Our target is a putative subunit 26c of Mediator, the complex that helps regulate transcription by RNA polymerase II. It comes from lamiid plants, and this sequence may be just one domain.

The target: MELDEFRLMLENSSVDLWTFIDTAISVAILDHENELLSRRDAIVEKLYAPFLCKNCNSAGNCEDLETKIIRIKKLLEYPNQSENCLVELLQTLAEIDISFKVLEITDVGRHVNRLRKHSSNEVRRLVKLLIRKWKDIVDEWVTLNTPAEETGRASFSCGKITSP

We start from a 77-residue minibinder: DDDDFSSWLSRTLRRLIAIYKRRLKNPDSRGEARRAMRAILFFFAMFKDDDDDDEDEEEEELEEEVRQLLREYRRRQ

This is the structural model for those sequences.
Amino acid sequence: MELDEFRLMLENSSVDLWTFIDTAISVAILDHENELLSRRDAIVEKLYAPFLCKNCNSAGNCEDLETKIIRIKKLLEYPNQSENCLVELLQTLAEIDISFKVLEITDVGRHVNRLRKHSSNEVRRLVKLLIRKWKDIVDEWVTLNTPAEETGRASFSCGKITSP
Amino acid sequence: DDDDFSSWLSRTLRRLIAIYKRRLKNPDSRGEARRAMRAILFFFAMFKDDDDDDEDEEEEELEEEVRQLLREYRRRQ
Repeated sequence: MELDEFRLMLENSSVDLWTFIDTAISVAILDHENELLSRRDAIVEKLYAPFLCKNCNSAGNCEDLETKIIRIKKLLEYPNQSENCLVELLQTLAEIDISFKVLEITDVGRHVNRLRKHSSNEVRRLVKLLIRKWKDIVDEWVTLNTPAEETGRASFSCGKITSP
Repeated sequence: DDDDFSSWLSRTLRRLIAIYKRRLKNPDSRGEARRAMRAILFFFAMFKDDDDDDEDEEEEELEEEVRQLLREYRRRQ
């Protein structure tokens, strides 16, 4: 069934999408339990397909980098995320070449940093890798935006660095 | 590793504050000052989340300076 056909069906029937999903899951449990169990992992993967757009080297993948990162950020905010989901989200972030501007606009760094104390060793390791990568990006930006003549010429001593 | 990150974070905030104050004095660089303030907000949020029980005198002074800058910035907006 095509997406447009499905949308028309819902509009014509006035059925609420979320009621439809709940009912479909109930029917699958009651009438197709064995097949549901065998399909469960594939269904979960479809639910996270937006962050699996690594296979989207198609014409659309380079149009929405900021949108992709904002979507990942929203998924990280979900309070009951599984360890496997967090690992995939963080791996996807690690593959993206994030600029300083994107890091600033999306605020994704703050959400990743909150996972530093996560119980999973794999999550903590990915967070540490991301923070180190982003630290280098920020250090480069700060260096480029620090006027060397005003601060460097006046005094590049330890005392000047700590003057607030 | 946590010591390294906390030290880096404090150093980065101080550098951003210096950038912000300098850009604020020049009307031609007001857009750059706004960008510096947004970077300060980004790292201040990380600073607040990361250091829960590590409030040395220098970190308390830095936090107070950032809060003062934010109040002044919001007044200009």

The target's site is mostly helical. It offers hydrophobic side chains such as F100, I131, V138 and W141, among charged ones such as E104, R116 and D139. Every structure and outcome here comes from a model, and none has been checked by experiment.

## Trial 1

Swapping in A39->L and V66->T is predicted to make a stronger binder than the start, which has no reliable pose. L39, on the binder's second helix, rests against the target's F100, E104 and W141, while T66, on the third, makes no lasting contact. Leucine's reach toward two aromatic rings is the likelier cause, though it isn't tested alone. We keep both.

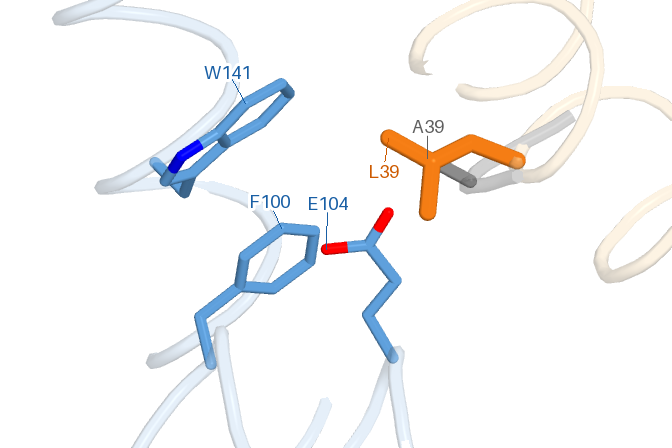
A39->L beside F100, E104 and W141, with the old side chain gray, the new one orange and target residues blue. Throughout, dashed lines are the polar contacts of just the one model drawn; some don't hold up in repeat predictions, and the text doesn't count them.

## Trial 2

For F5->R, R15->Y and R23->S, all on the first helix, the predicted verdict is strongly destabilizing for binding. No reliable pose remains. F5 had lain against the target's N113, R116 and I131, R15 had paired with D139, and R23 had hydrogen-bonded to the backbone of N145. Any of these losses could matter.

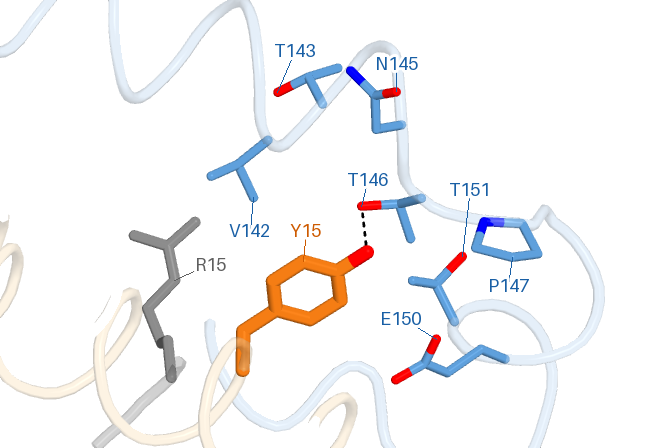
R15->Y near the target's V142, N145 and E150.

## Trial 3

With R35->E, R38->F and L41->Q on the second helix, predicted affinity rises above the best design so far. Both arginines give up salt bridges to the target's E104. E35 now lies against F100 and W141, despite the like charge of E104 nearby, and F38 covers L103 and E104. Q41, like the leucine, has no steady partner.

The binder's I19 also gains W141, and L39 gains V138, so added nonpolar contact may outweigh the lost charge pairs. All three carry forward.

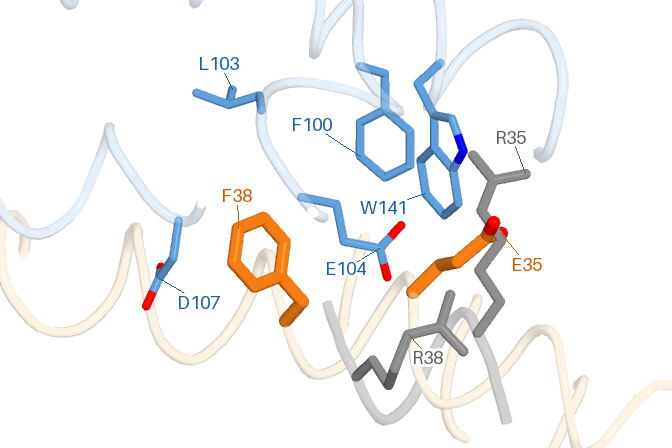
R35->E and R38->F beside the target's F100, L103, E104 and W141.

## Trial 4

With R34->D on the second helix and D50->L in the following loop, the target is modelled as less well engaged. Neither position holds a contact before or after, so local contacts don't explain it. The pose shifts: the binder's D1 and D2 pair with K128 and R116, while L39 leaves V138 and M46 leaves I131. We keep neither substitution.

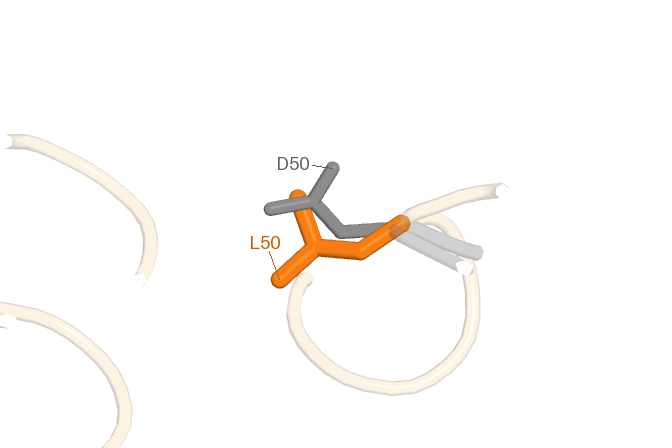
D50->L, with the old binder laid onto the new pose and no target residue close enough to draw.

## Trial 5

Introducing W8->R, E35->M and F42->Y is expected to leave a much weaker binder. The model can no longer place it. W8, on the first helix, had covered the target's K135, V138 and D139 and hydrogen-bonded to D139. E35 had touched F100 and W141, and F42, on the second helix, G109 and R110. Losing tryptophan's broad ring is one plausible cause.

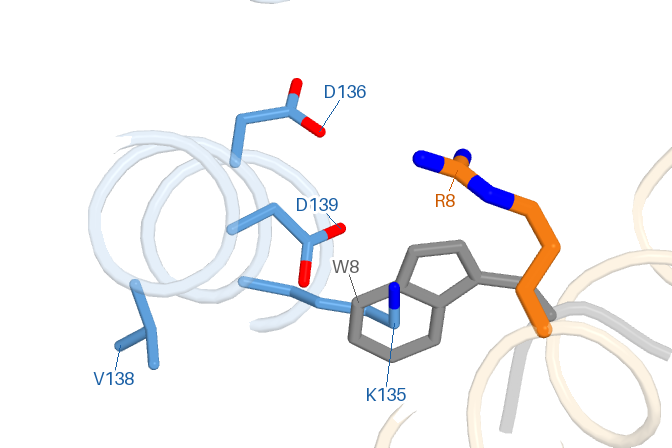
W8->R near the target's K135, V138 and D139.

## Trial 6

On the first helix, F5->Y with R22->Y is computed to destabilize binding. Y5 keeps the target's I131 and adds R116 and a hydrogen bond to N113. Y22 still touches P147, but cannot replace arginine's salt bridge to E150, and the binder's W8 loses V138. The new hydrogen bond apparently doesn't cover those losses.

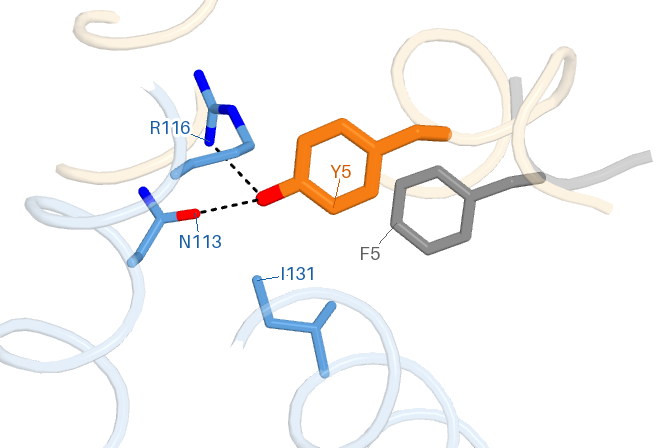
F5->Y beside the target's N113, R116 and I131.

## Trial 7

D49->R, on the second helix, lowers predicted affinity. The aspartate had formed a salt bridge with the target's K117, whereas arginine only grazes N113, R114 and R116. This lone substitution suggests that such a basic patch prefers an acidic partner.

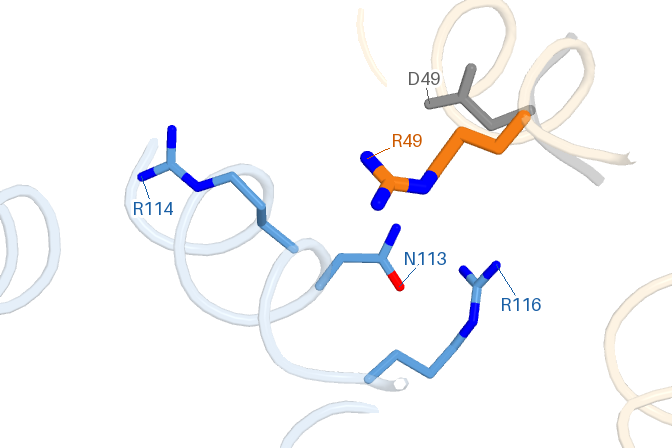
D49->R near the target's N113, R114 and R116, with the old binder laid onto the new pose.

## Trial 8

With W8->Q and L16->W, we predict poorer engagement than by the best design so far. There is no dependable pose. Glutamine lacks the ring that covered the target's K135, V138 and D139. Tryptophan may be too bulky where L16, also on the first helix, met W141 and V142.

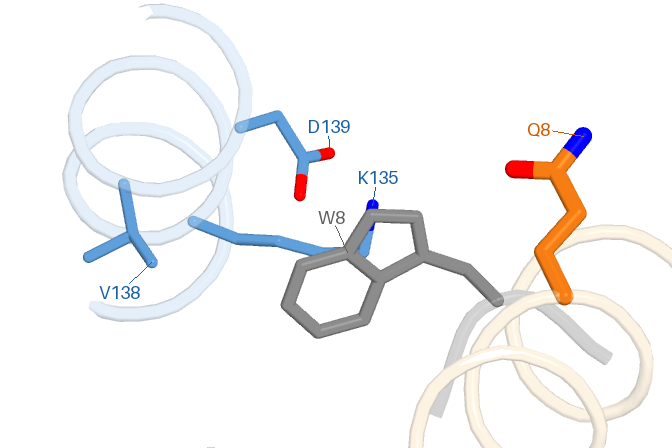
W8->Q near the target's K135, V138 and D139.

## Trial 9

Swapping in L16->E and M46->Q should, by the model, weaken binding greatly. The pose becomes uncertain. L16 had sat on the target's W141 and V142, and M46, on the second helix, against N113, R116 and I131. Both substitutions put polar groups at largely hydrophobic contacts, which probably explains the drop.

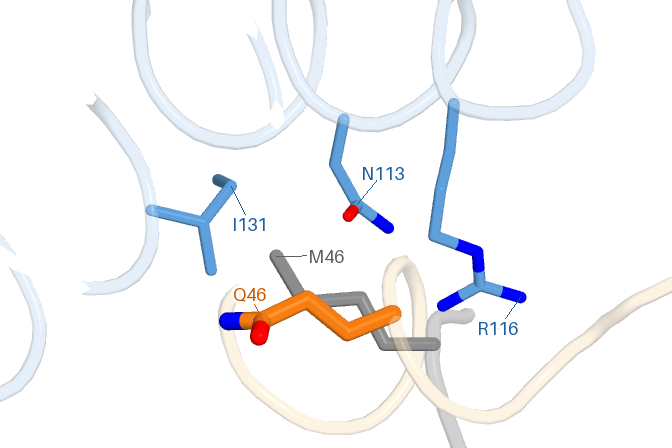
M46->Q near the target's N113, R116 and I131.

## Trial 10

The predicted verdict on W8->F with A45->F is a large destabilization. No trustworthy pose emerges. Phenylalanine at 8 is smaller than tryptophan and cannot hydrogen-bond to the target's D139. On the second helix, A45 had just brushed N113, and a ring may not fit there.

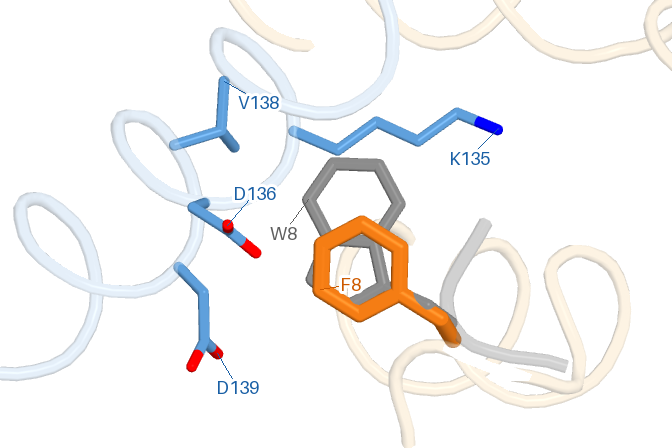
W8->F near the target's K135, V138 and D139.

## Trial 11

With R23->V and A36->M, computed affinity falls sharply. The binder has no settled placement. R23 had lain along the target's N145 and hydrogen-bonded to it, which valine's side chain cannot do. A36, on the second helix, had only skimmed W141, so methionine may crowd that ring.

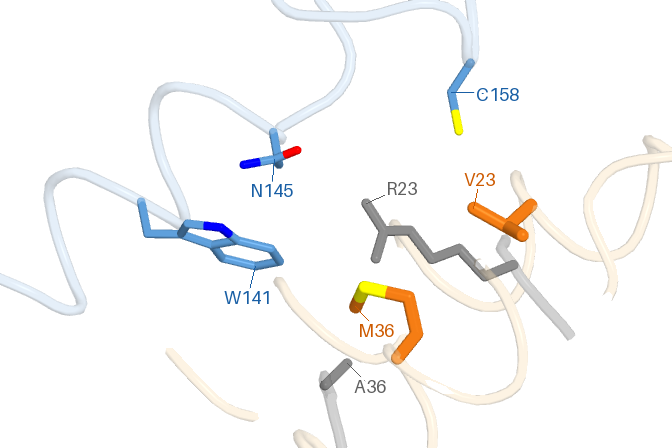
R23->V and A36->M near the target's W141 and N145.

## Trial 12

With I19->L on the first helix, the target is predicted to be engaged far less well. Isoleucine had nestled against the target's W141, V142 and N145, yet its isomer yields no reliable pose. The two are similarly hydrophobic, so we can infer that the position of the branch matters.

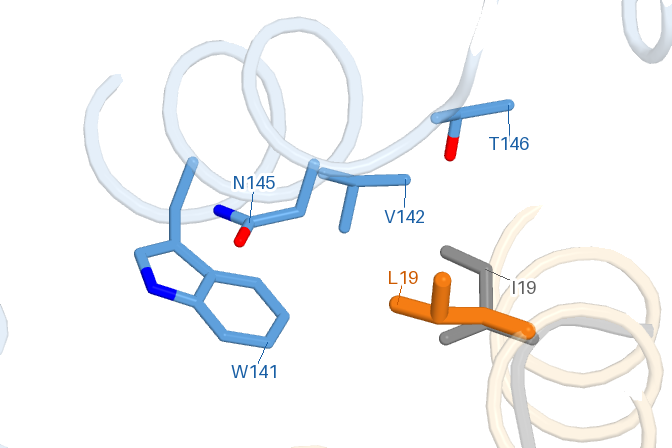
I19->L near the target's W141, V142 and N145.

## Trial 13

Introducing R23->Q and F38->R gives a weaker binder in the model. Q23 hardly reaches the target's N145, and R38 keeps E104 but loses L103. Elsewhere in the binder, F5 gains R116, D52 pairs with K117, and F42 trades R110 for L103, while R22 loses its bridge to E150. Those gains seem not to compensate.

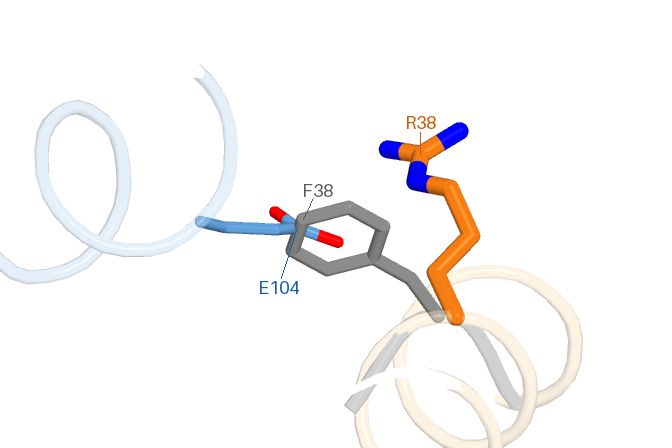
F38->R beside the target's E104, with the old binder laid onto the new pose.

## Trial 14

F42->Y, A45->K and M46->R, together on the second helix, are computed to be strongly destabilizing. The pose is lost. The original residues faced the target's G109, R110, N113, R116 and I131. Two new positive charges could be repelled here, and tyrosine's hydroxyl may also fit poorly.

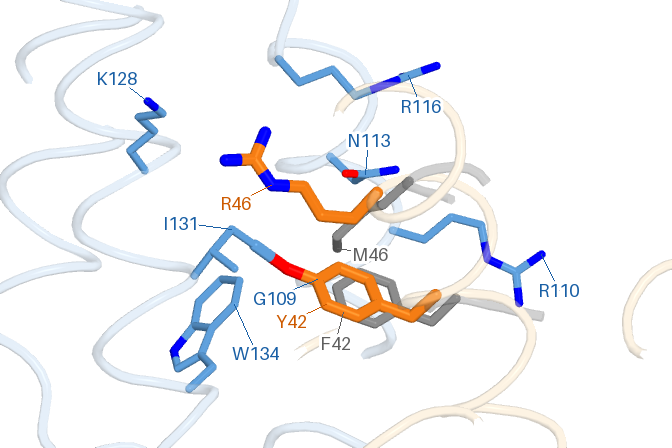
F42->Y and M46->R near the target's G109, R110, R116 and I131.

## Trial 15

F38->L brings predicted affinity below the best design so far. Like arginine earlier, leucine touches the target's E104 but misses L103, suggesting that the ring is what spans both. The binder's F5 gains R116, but R22 loses E150, and E35 moves away from F100 and E104.

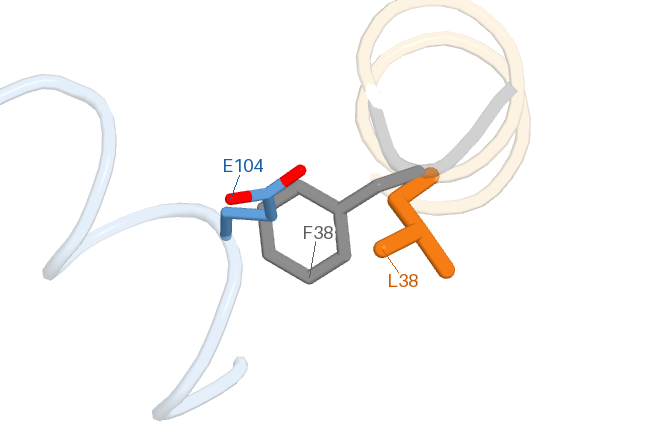
F38->L beside the target's E104, with the old binder laid onto the new pose.

## Trial 16

With F43->V on the second helix, the target is predicted to be engaged far better. Phenylalanine had pressed on the target's V138, which valine only brushes. Around it, the binder's A36 gains W141, F38 gains F100, and F42 exchanges R110 for V138, though L39 lets go of V138. The smaller side chain may let its neighbours settle more snugly. We keep it.

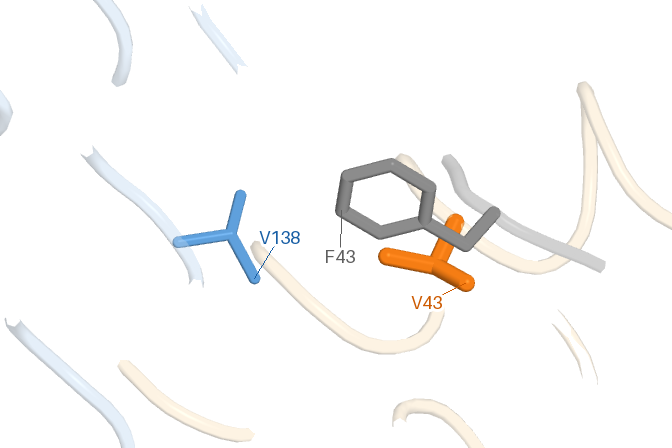
F43->V beside the target's V138.

## What this target wants

The overall best design carries A39->L, V66->T, R35->E, R38->F, L41->Q and F43->V. It has a confident modelled interface and is predicted to bind far better than the start.

Its sequence: DDDDFSSWLSRTLRRLIAIYKRRLKNPDSRGEAREAMFLIQFVFAMFKDDDDDDEDEEEEELEEETRQLLREYRRRQ

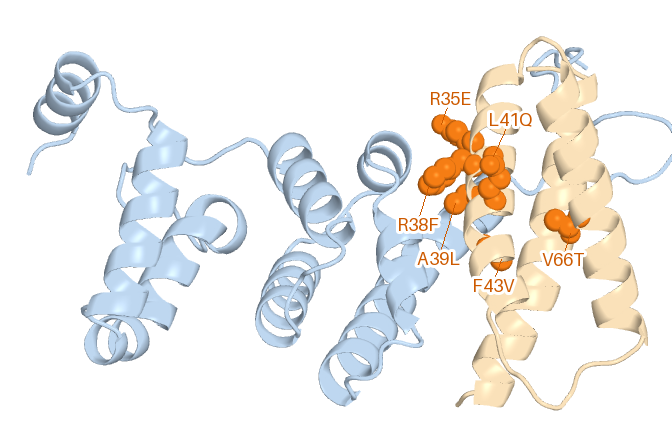
The final complex, with the target pale blue, the binder pale orange and side chains that differ from the start as orange spheres.

The predictions favor two helices presenting well-fitted hydrophobic side chains. On the first, F5 meets the target's I131, W8 covers V138 and bonds to D139, and L16 and I19 sit on W141 and V142. On the second, F38 and L39 cover F100, F42 reaches W134 and V138, and M46 meets I131. Single substitutions give the clearest support: isoleucine at 19, phenylalanine at 38 and the smaller valine at 43.

Around this core, the predictions favor an acid at binder position 49, beside the target's basic patch. More tentatively, they favor arginines at 22 and 23, facing E150 and N145. They argue against positive charge at 45, 46 and 49, polar replacements in the core, and extra bulk at 16, 36 and 45, although most of those warnings come from substitutions made in combination.